# Substitutions in a minibinder against a bacterial FMN-binding protein

The target, a bacterial pyridoxamine 5'-phosphate oxidase-related FMN-binding protein: MYIRLSPNARAFLARPATATFTTLRPDGTPHVTPVRFTADMNVGRARVTTRAAARKARNVAVNARVVLCQVDGARWMSLEGRARLTDDPSDLAEAVRRYAMRYGMAPPAPPDLVLIEITVDRVLGLNL

The starting minibinder, 63 residues long: MNFNVSPDDEDDVFFFLWDDYQQAAQRFARSRGSGSAEEERALGADAAEKRAVLEEFLEKLEQ

The predicted pose of the binder on its target:
């Protein structure tokens, strides 16, 4: 909503992709792993599902600053924002639905599945 | 396959390997009956490789 994207940028986020996901450890050092995320940029929201015990989930609980970066050759986009961790069934159901829409199937669903819900406040690397 | 994964990162790595295998397996399943034997074989090989990586990781976790 507060971040406007061109049609090309929206299409880029709609295609299946693996992105890097950066969180900050308690000591401030970065932790980076590949993830499959979804983005709803009409409301500036991104979503990453993971396990509750995962390092990325524990990092978000302590420091909310996160970055997603999707790269395809010379095309790339970074979504920067603040995350919250939630295991609310309604939030998880929405995340699973959006993941299935983008990737064609539900994400892995271990018993300790949690959602990292990101409010995006900056977008970099966007071109028409 | 060489896994230099600390215990602190194991859940992150496992979740990604599981997800990656699931996606490859689905692409392979969808390709069956597509009419392209070359595509089907390539997708099957990719899924098998990703399965092997996941299984090797799980064996390492069992010590």
């Amino acid at each position: 909503m507060y971040i406007r994207l061109s049609p090309n940028a929206r299409a880029f986020l709609a295609r299946p992709a693996t992105a890097t996901f950066t969180t900050l450890r308690p000591d401030g050092t970065p932790h980076v792993t590949p993830v499959r995320f979804t983005a709803d940029m009409n409301v500036g929201r991104a979503r990453v599902t993971t396990r509750a015990a995962a390092r990325k989930a524990r990092n978000v609980a302590v420091n909310a600053r996160v970055v997603l970066c999707q790269v395809d050759g010379a095309r790339w986009m970074s979504l920067e924002g603040r995350a919250r961790l939630t295991d609310d069934p309604s939030d998880l159901a929405e995340a699973v639905r959006r993941y299935a829409m983008r990737y064609g199937m539900a994400p892995p669903a271990p018993p300790d599945l949690v959602l990292i819900e990101i409010t995006v406040d900056r977008v970099l690397g966007l071109n028409l | 396959m060489n896994f230099n994964v600390s215990p602190d990162d194991e859940d992150d790595v496992f979740f990604f390997l599981w997800d990656d295998y699931q996606q490859a397996a689905q692409r392979f399943a969808r390709s069956r009956g597509s009419g392209s034997a070359e595509e089907e074989r390539a997708l099957g090989a990719d899924a098998a490789e990703k399965r092997a990586v996941l299984e090797e990781f799980l064996e390492k976790l069992e010590q």

The binder lays its first helix across the site, and every substitution below falls in that helix. Binder Asp8, Asp11 and Asp12 face a basic patch made of target Arg51, Arg55, Lys56 and Arg58. Binder Phe15 sits between the target's Thr49 strand and the loop carrying Pro108 and Pro110. Further along, binder Asp19 and Asp20 meet target Arg36, while Gln22, Gln23 and Gln26 of the binder lie against target Met105.

All structures and binding effects here are computed predictions, not experimental results.

## Variant 1: Phe14Glu and Phe15Tyr

Phe14Glu with Phe15Tyr is predicted to be beneficial relative to the start and becomes the baseline. Binder Phe14 only grazes target Arg51, whereas glutamate forms a salt bridge with it, displacing the one from binder Asp11. Tyr15 keeps the phenylalanine's packing and adds hydrogen bonds to target Thr49 and the Pro108 backbone. Both substitutions plausibly suit their polar neighbours, but this variant cannot divide the credit.

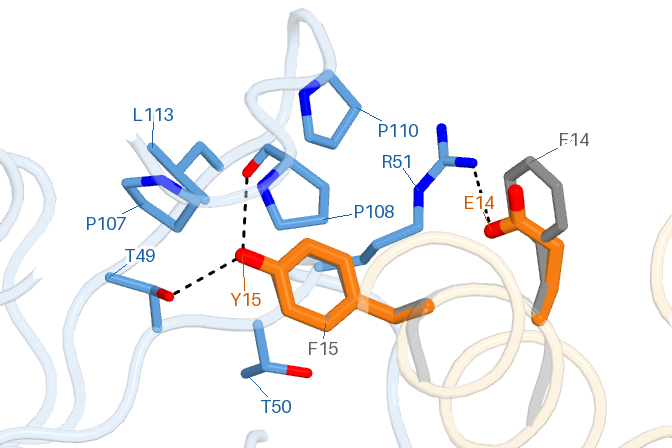
Phe14Glu and Phe15Tyr near target Thr49, Arg51 and Pro108, with old side chains in gray, new ones in orange and target residues in blue. Dashes in these pictures mark polar contacts in a single prediction; only those that persist from model to model count as bonds in the text.

## Variant 2: Tyr15Phe and Asp19Asn

Combining Tyr15Phe and Asp19Asn puts the design far behind the baseline in the prediction. No reliable bound arrangement emerges, so any explanation rests on the old contacts. Phenylalanine lacks the hydroxyl that reaches target Thr49, and asparagine lacks the charge that pairs with target Arg36. Either loss could matter.

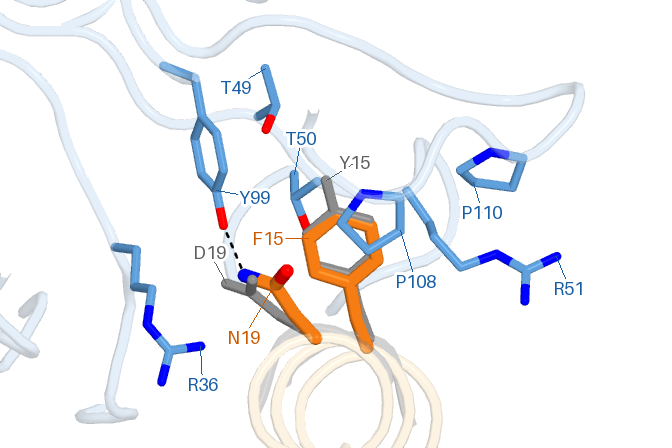
Tyr15Phe and Asp19Asn with target Arg36, Thr49, Tyr99 and Pro108.

## Variant 3: Asp11Pro and Asp19Gln

Asp11Pro plus Asp19Gln is predicted to be deleterious. Binder Pro11 still rests on target Ala53 and Ala54 but leaves Arg51. Binder Gln19 keeps the hydrogen bond to target Tyr99 while giving up the Arg36 salt bridge, and binder Gln22 and Gln23 lose hydrogen bonds too. The missing charge is a likely cause, though the proline may contribute.

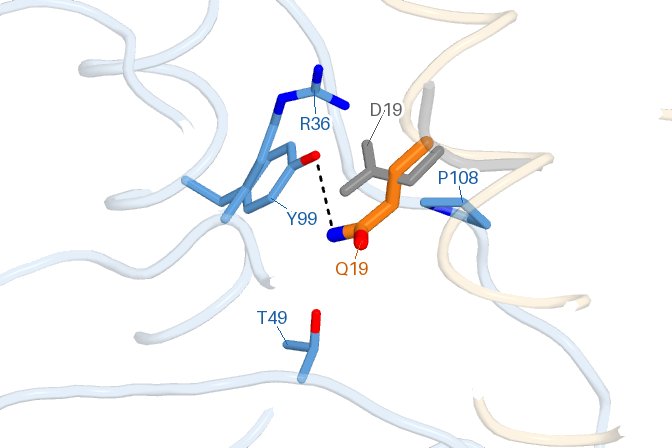
Asp19Gln beside target Arg36, Tyr99 and Pro108.

## Variant 4: Asp11Pro and Gln22Leu

Pairing Asp11Pro with Gln22Leu comes out roughly neutral in the prediction, so the baseline stays. Binder Leu22 still lies against target Met105 and Pro108, but its side chain cannot hydrogen bond to the Ala106 backbone. Binder Pro11 sits as it does in variant 3. Its tolerance here suggests that Asp19Gln is the more costly substitution there.

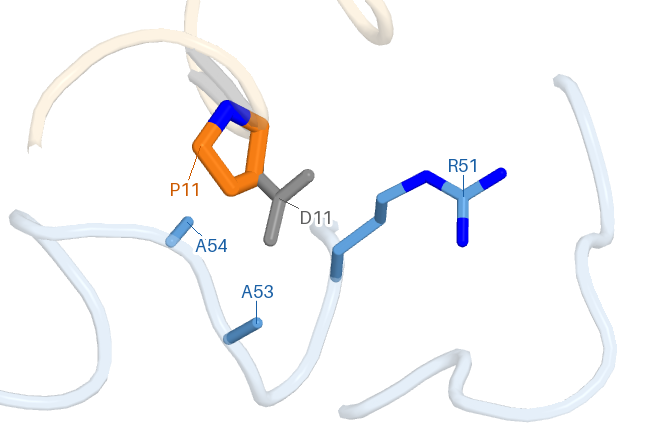
Asp11Pro next to target Arg51, Ala53 and Ala54.

## Variant 5: Asp12Val and Gln22Ala

The prediction for Asp12Val with Gln22Ala is strongly deleterious, and the binder cannot be placed with confidence. In the baseline, binder Asp12 pairs with target Lys56 and accepts hydrogen bonds from the backbone of Arg55 and Lys56. A valine side chain can do neither, which probably removes an anchor. Alanine also offers less surface to target Met105 and Pro108.

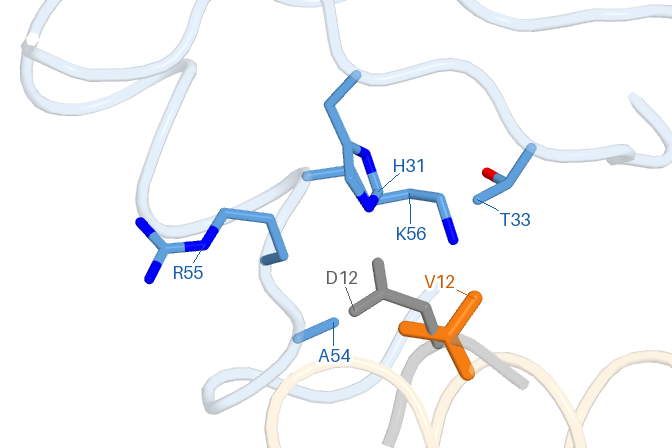
Asp12Val among target Ala54, Arg55 and Lys56.

## Variant 6: Asp19Glu and Gln26Pro

Asp19Glu and Gln26Pro together fall far behind in the prediction. Binder Glu19 retains its charge and the hydrogen bond to target Tyr99, yet no longer forms a salt bridge with Arg36, so side-chain length seems to matter. Binder Pro26 loses the hydrogen bond to the target Gly104 backbone, and a proline this far into a helix may also distort it.

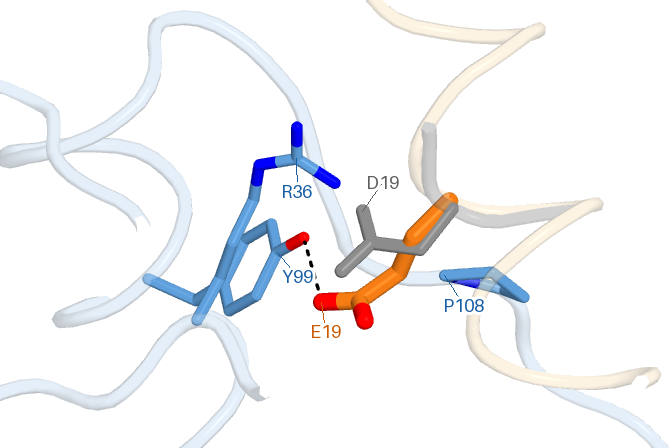
Asp19Glu with target Arg36, Tyr99 and Pro108.

## Variant 7: Glu14Asp and Gln22Leu

Glu14Asp with Gln22Leu is predicted to be about neutral and is not kept. The shorter acid still forms a salt bridge with target Arg51, suggesting some freedom of length at binder position 14. Leucine again preserves the packing without the hydrogen bond to target Ala106. Binder Asp11 also comes near the like-charged target Asp112, with no evident net cost.

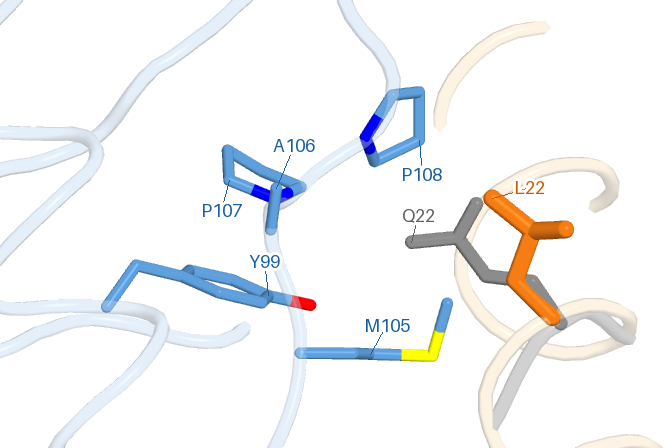
Gln22Leu against target Met105, Ala106 and Pro108.

## Variant 8: Asp9Pro and Tyr15Ala

With Asp9Pro and Tyr15Ala, the design comes out far behind in the prediction. There is no trustworthy complex to inspect. Alanine removes the ring lodged between the target's Thr49 strand and proline-rich loop, while proline removes the side chain that hydrogen bonds to target His31. The lost ring looks like the larger disruption, but that is an inference.

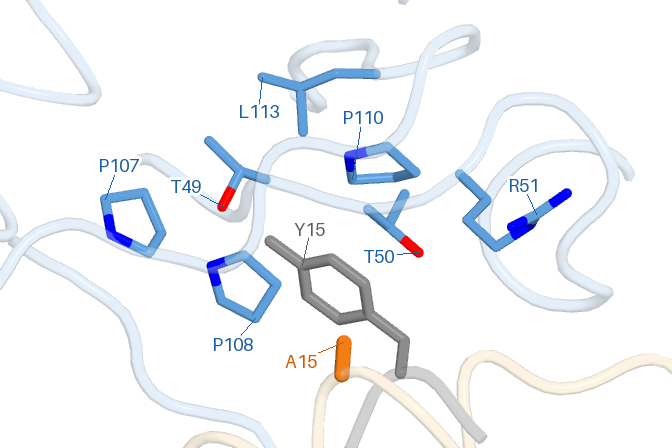
Tyr15Ala amid target Thr49, Pro108, Pro110 and Leu113.

## Variant 9: Asp11Ala and Gln26Tyr

Asp11Ala with Gln26Tyr comes out ahead in the prediction, and both join Glu14 and Tyr15 in the baseline. Binder Ala11 keeps the contacts with target Arg51, Ala53 and Ala54. It favors a helix and removes an acid that no longer has a salt bridge. Binder Tyr26 lies on target Gly104 and Met105 without glutamine's hydrogen bond, while binder Gln23 switches its hydrogen bond from target Tyr99 to the Tyr103 backbone. The gain could reflect a steadier helix, a broader surface against the loop, or both.

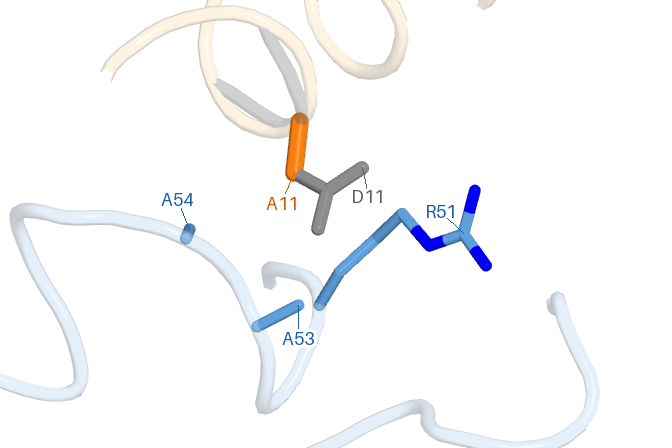
Asp11Ala beside target Arg51, Ala53 and Ala54.

## Variant 10: Asp9Ser and Asp19Gln

Against the new baseline, Asp9Ser plus Asp19Gln is predicted to be deleterious. Serine preserves the hydrogen bond to target His31. Binder Gln19 still reaches target Tyr99, but has only a backbone hydrogen bond with Arg36 in place of the salt bridge. As in variant 3, the lost charge pairing is the likelier explanation.

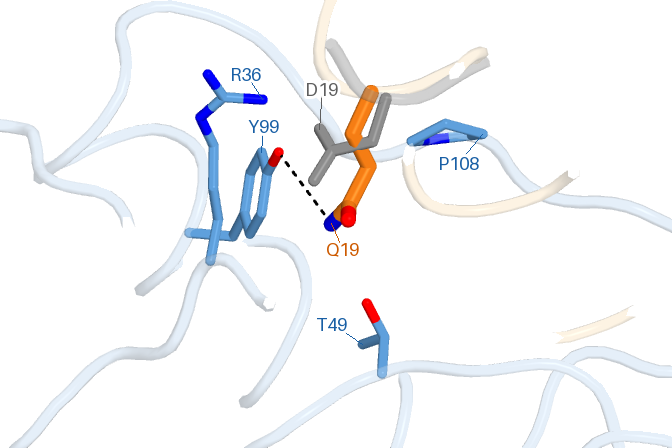
Asp19Gln near target Arg36, Thr49 and Tyr99.

## Variant 11: Asp20Glu and Gln22Leu

Asp20Glu with Gln22Leu leaves the prediction essentially unchanged, and neither is carried forward. Binder Glu20 maintains the salt bridge to target Arg36, and binder Leu22 covers target Met105 and Pro108. Binder Phe16 and Trp18 slip off target Thr18 and Pro110, respectively. Position 20 appears to accommodate a longer acid more readily than position 19.

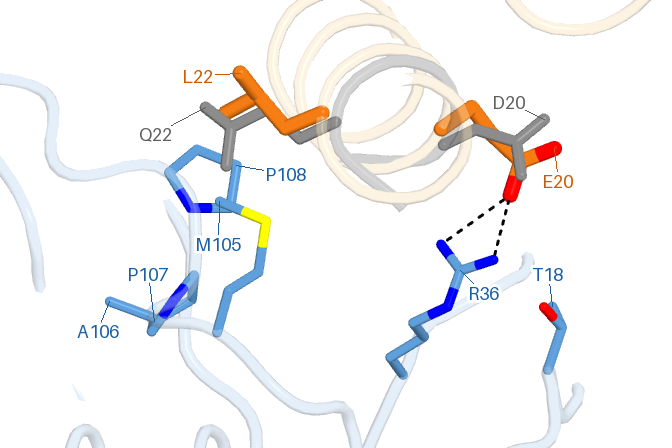
Asp20Glu and Gln22Leu with target Arg36, Met105 and Pro108.

## Variant 12: Ala11Leu and Asp12Tyr

Ala11Leu and Asp12Tyr are predicted to be strongly deleterious together. Binder Tyr12 finds target Thr33 and the Pro34 backbone, but gives up the Lys56 salt bridge and the hydrogen bonds to the Arg55 and Lys56 backbone. Binder Leu11 touches only target Arg51, and binder Tyr15 loses its hydrogen bond to target Pro108. The added bulk may unseat the helix as well as removing the aspartate anchor.

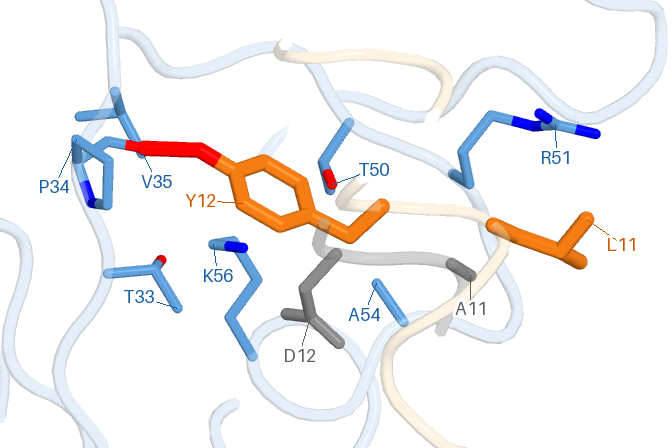
Ala11Leu and Asp12Tyr among target Thr33, Pro34, Arg51 and Lys56.

## Variant 13: Asp8Ser and Tyr15Met

Asp8Ser with Tyr15Met trails the baseline by a wide margin in the prediction. Binder Asp8 forms salt bridges with target Arg55 and Arg58, whereas serine hardly reaches Arg55. Binder Met15 contacts target Thr50, Pro108 and Pro110, but misses Thr49, Arg51 and Leu113 and lacks tyrosine's hydrogen bonds. Both positions lose interactions, so neither can take the blame alone.

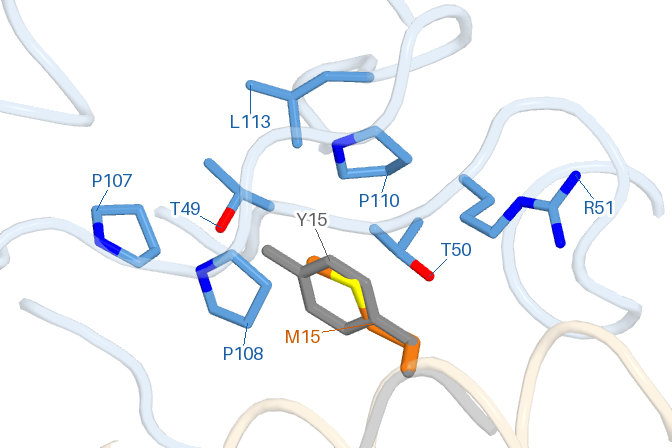
Tyr15Met with target Thr50, Pro108, Pro110 and Leu113.

## Variant 14: Asp8Glu and Tyr15Ala

For Asp8Glu plus Tyr15Ala, the predicted effect is strongly deleterious. Binder Glu8 keeps the salt bridge to target Arg55 but not the one to Arg58. Binder Ala15 merely brushes target Thr50 and Arg51. The vacated ring space probably explains much of the drop, consistent with variant 8.

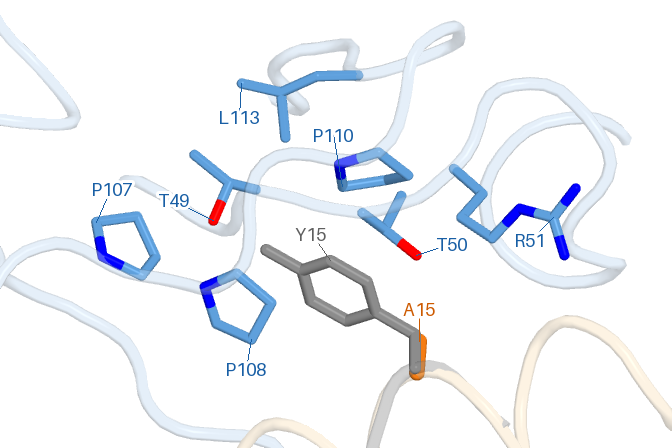
Tyr15Ala facing target Thr49, Thr50, Arg51 and Pro108.

## Variant 15: Asp9Ser and Asp19Arg

Asp9Ser combined with Asp19Arg lands far behind in the prediction. Binder Arg19 puts a positive charge beside target Arg36 and loses the Tyr99 hydrogen bond, while binder Asp8 trades target Arg58 for Arg25. Serine still bonds to target His31. Because variant 10 shares Asp9Ser, the steeper fall points to arginine being worse than glutamine here, probably through charge repulsion.

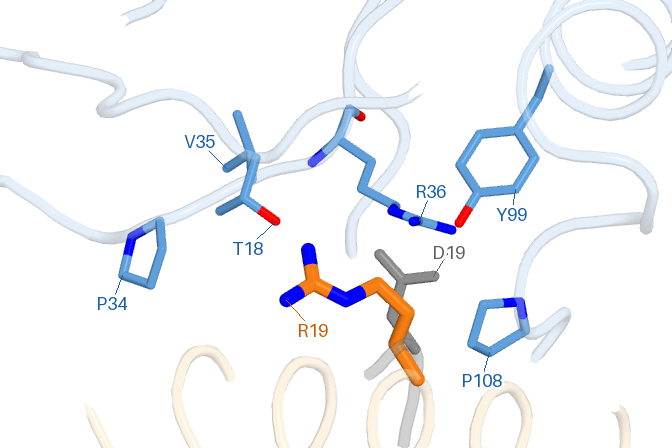
Asp19Arg beside target Arg36, Tyr99 and Pro108.

## Variant 16: Tyr15Phe and Asp19Glu

Tyr15Phe with Asp19Glu is predicted to be deleterious. Binder Phe15 retains the ring's packing but not the hydrogen bonds to target Thr49 and Pro108. Binder Glu19 again touches target Arg36 without a salt bridge. Both substitutions are conservative, yet each removes a specific polar interaction, and either could account for the decline.

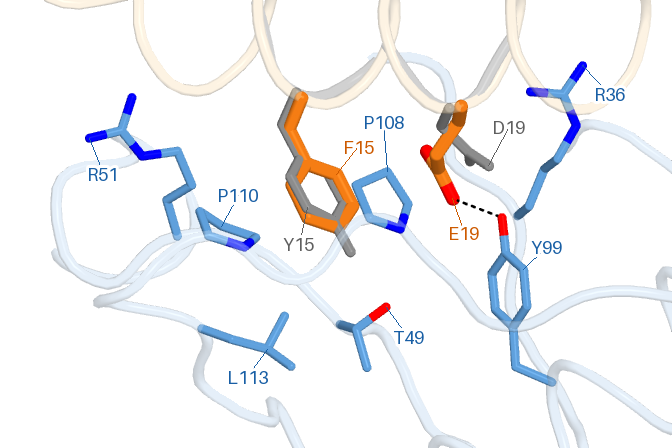
Tyr15Phe and Asp19Glu with target Arg36, Thr49, Tyr99 and Pro108.

## The final design

The best design is variant 9, carrying Asp11Ala, Phe14Glu, Phe15Tyr and Gln26Tyr. It comes out far ahead of the start in the prediction, with a confidently modelled interface.

Its sequence: MNFNVSPDDEADVEYFLWDDYQQAAYRFARSRGSGSAEEERALGADAAEKRAVLEEFLEKLEQ

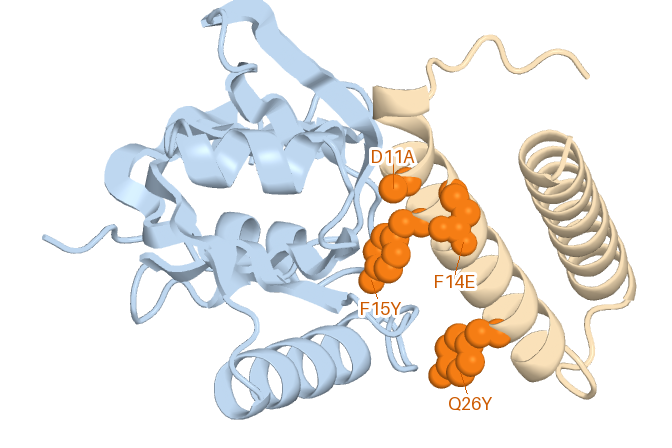
The whole final complex, with the target in pale blue, the binder in pale orange and the side chains that differ from the start as orange spheres.

## What this target wants from a binder

The predictions favor a helix with a central aromatic ring flanked by well-placed acids. Binder position 15 does best as tyrosine, which fills the space between strand and loop and hydrogen bonds to target Thr49 and Pro108. Aspartate is favored at binder position 12, against target Arg55 and Lys56, and at binder position 19, against target Arg36 and Tyr99. Binder Asp8 also seems worth keeping for its pairing with target Arg55 and Arg58. Since substitutions come in pairs, these preferences are inferred from patterns across variants.

Other binder positions look more forgiving. Either acid appears to serve at 14, facing target Arg51, and at 20, facing target Arg36. Position 22 accepts glutamine or leucine. Alanine at 11 and tyrosine at 26 are favored as a pair. Binder Phe16 and Trp18 add packing, but neither is varied.

The predictions argue against removing the ring at binder position 15, putting a hydrophobic or bulky residue at 12, and neutralizing, lengthening or reversing the charge of the acid at 19. Proline is tolerated at 11, but at 9 or 26 it appears only in variants that fall far behind.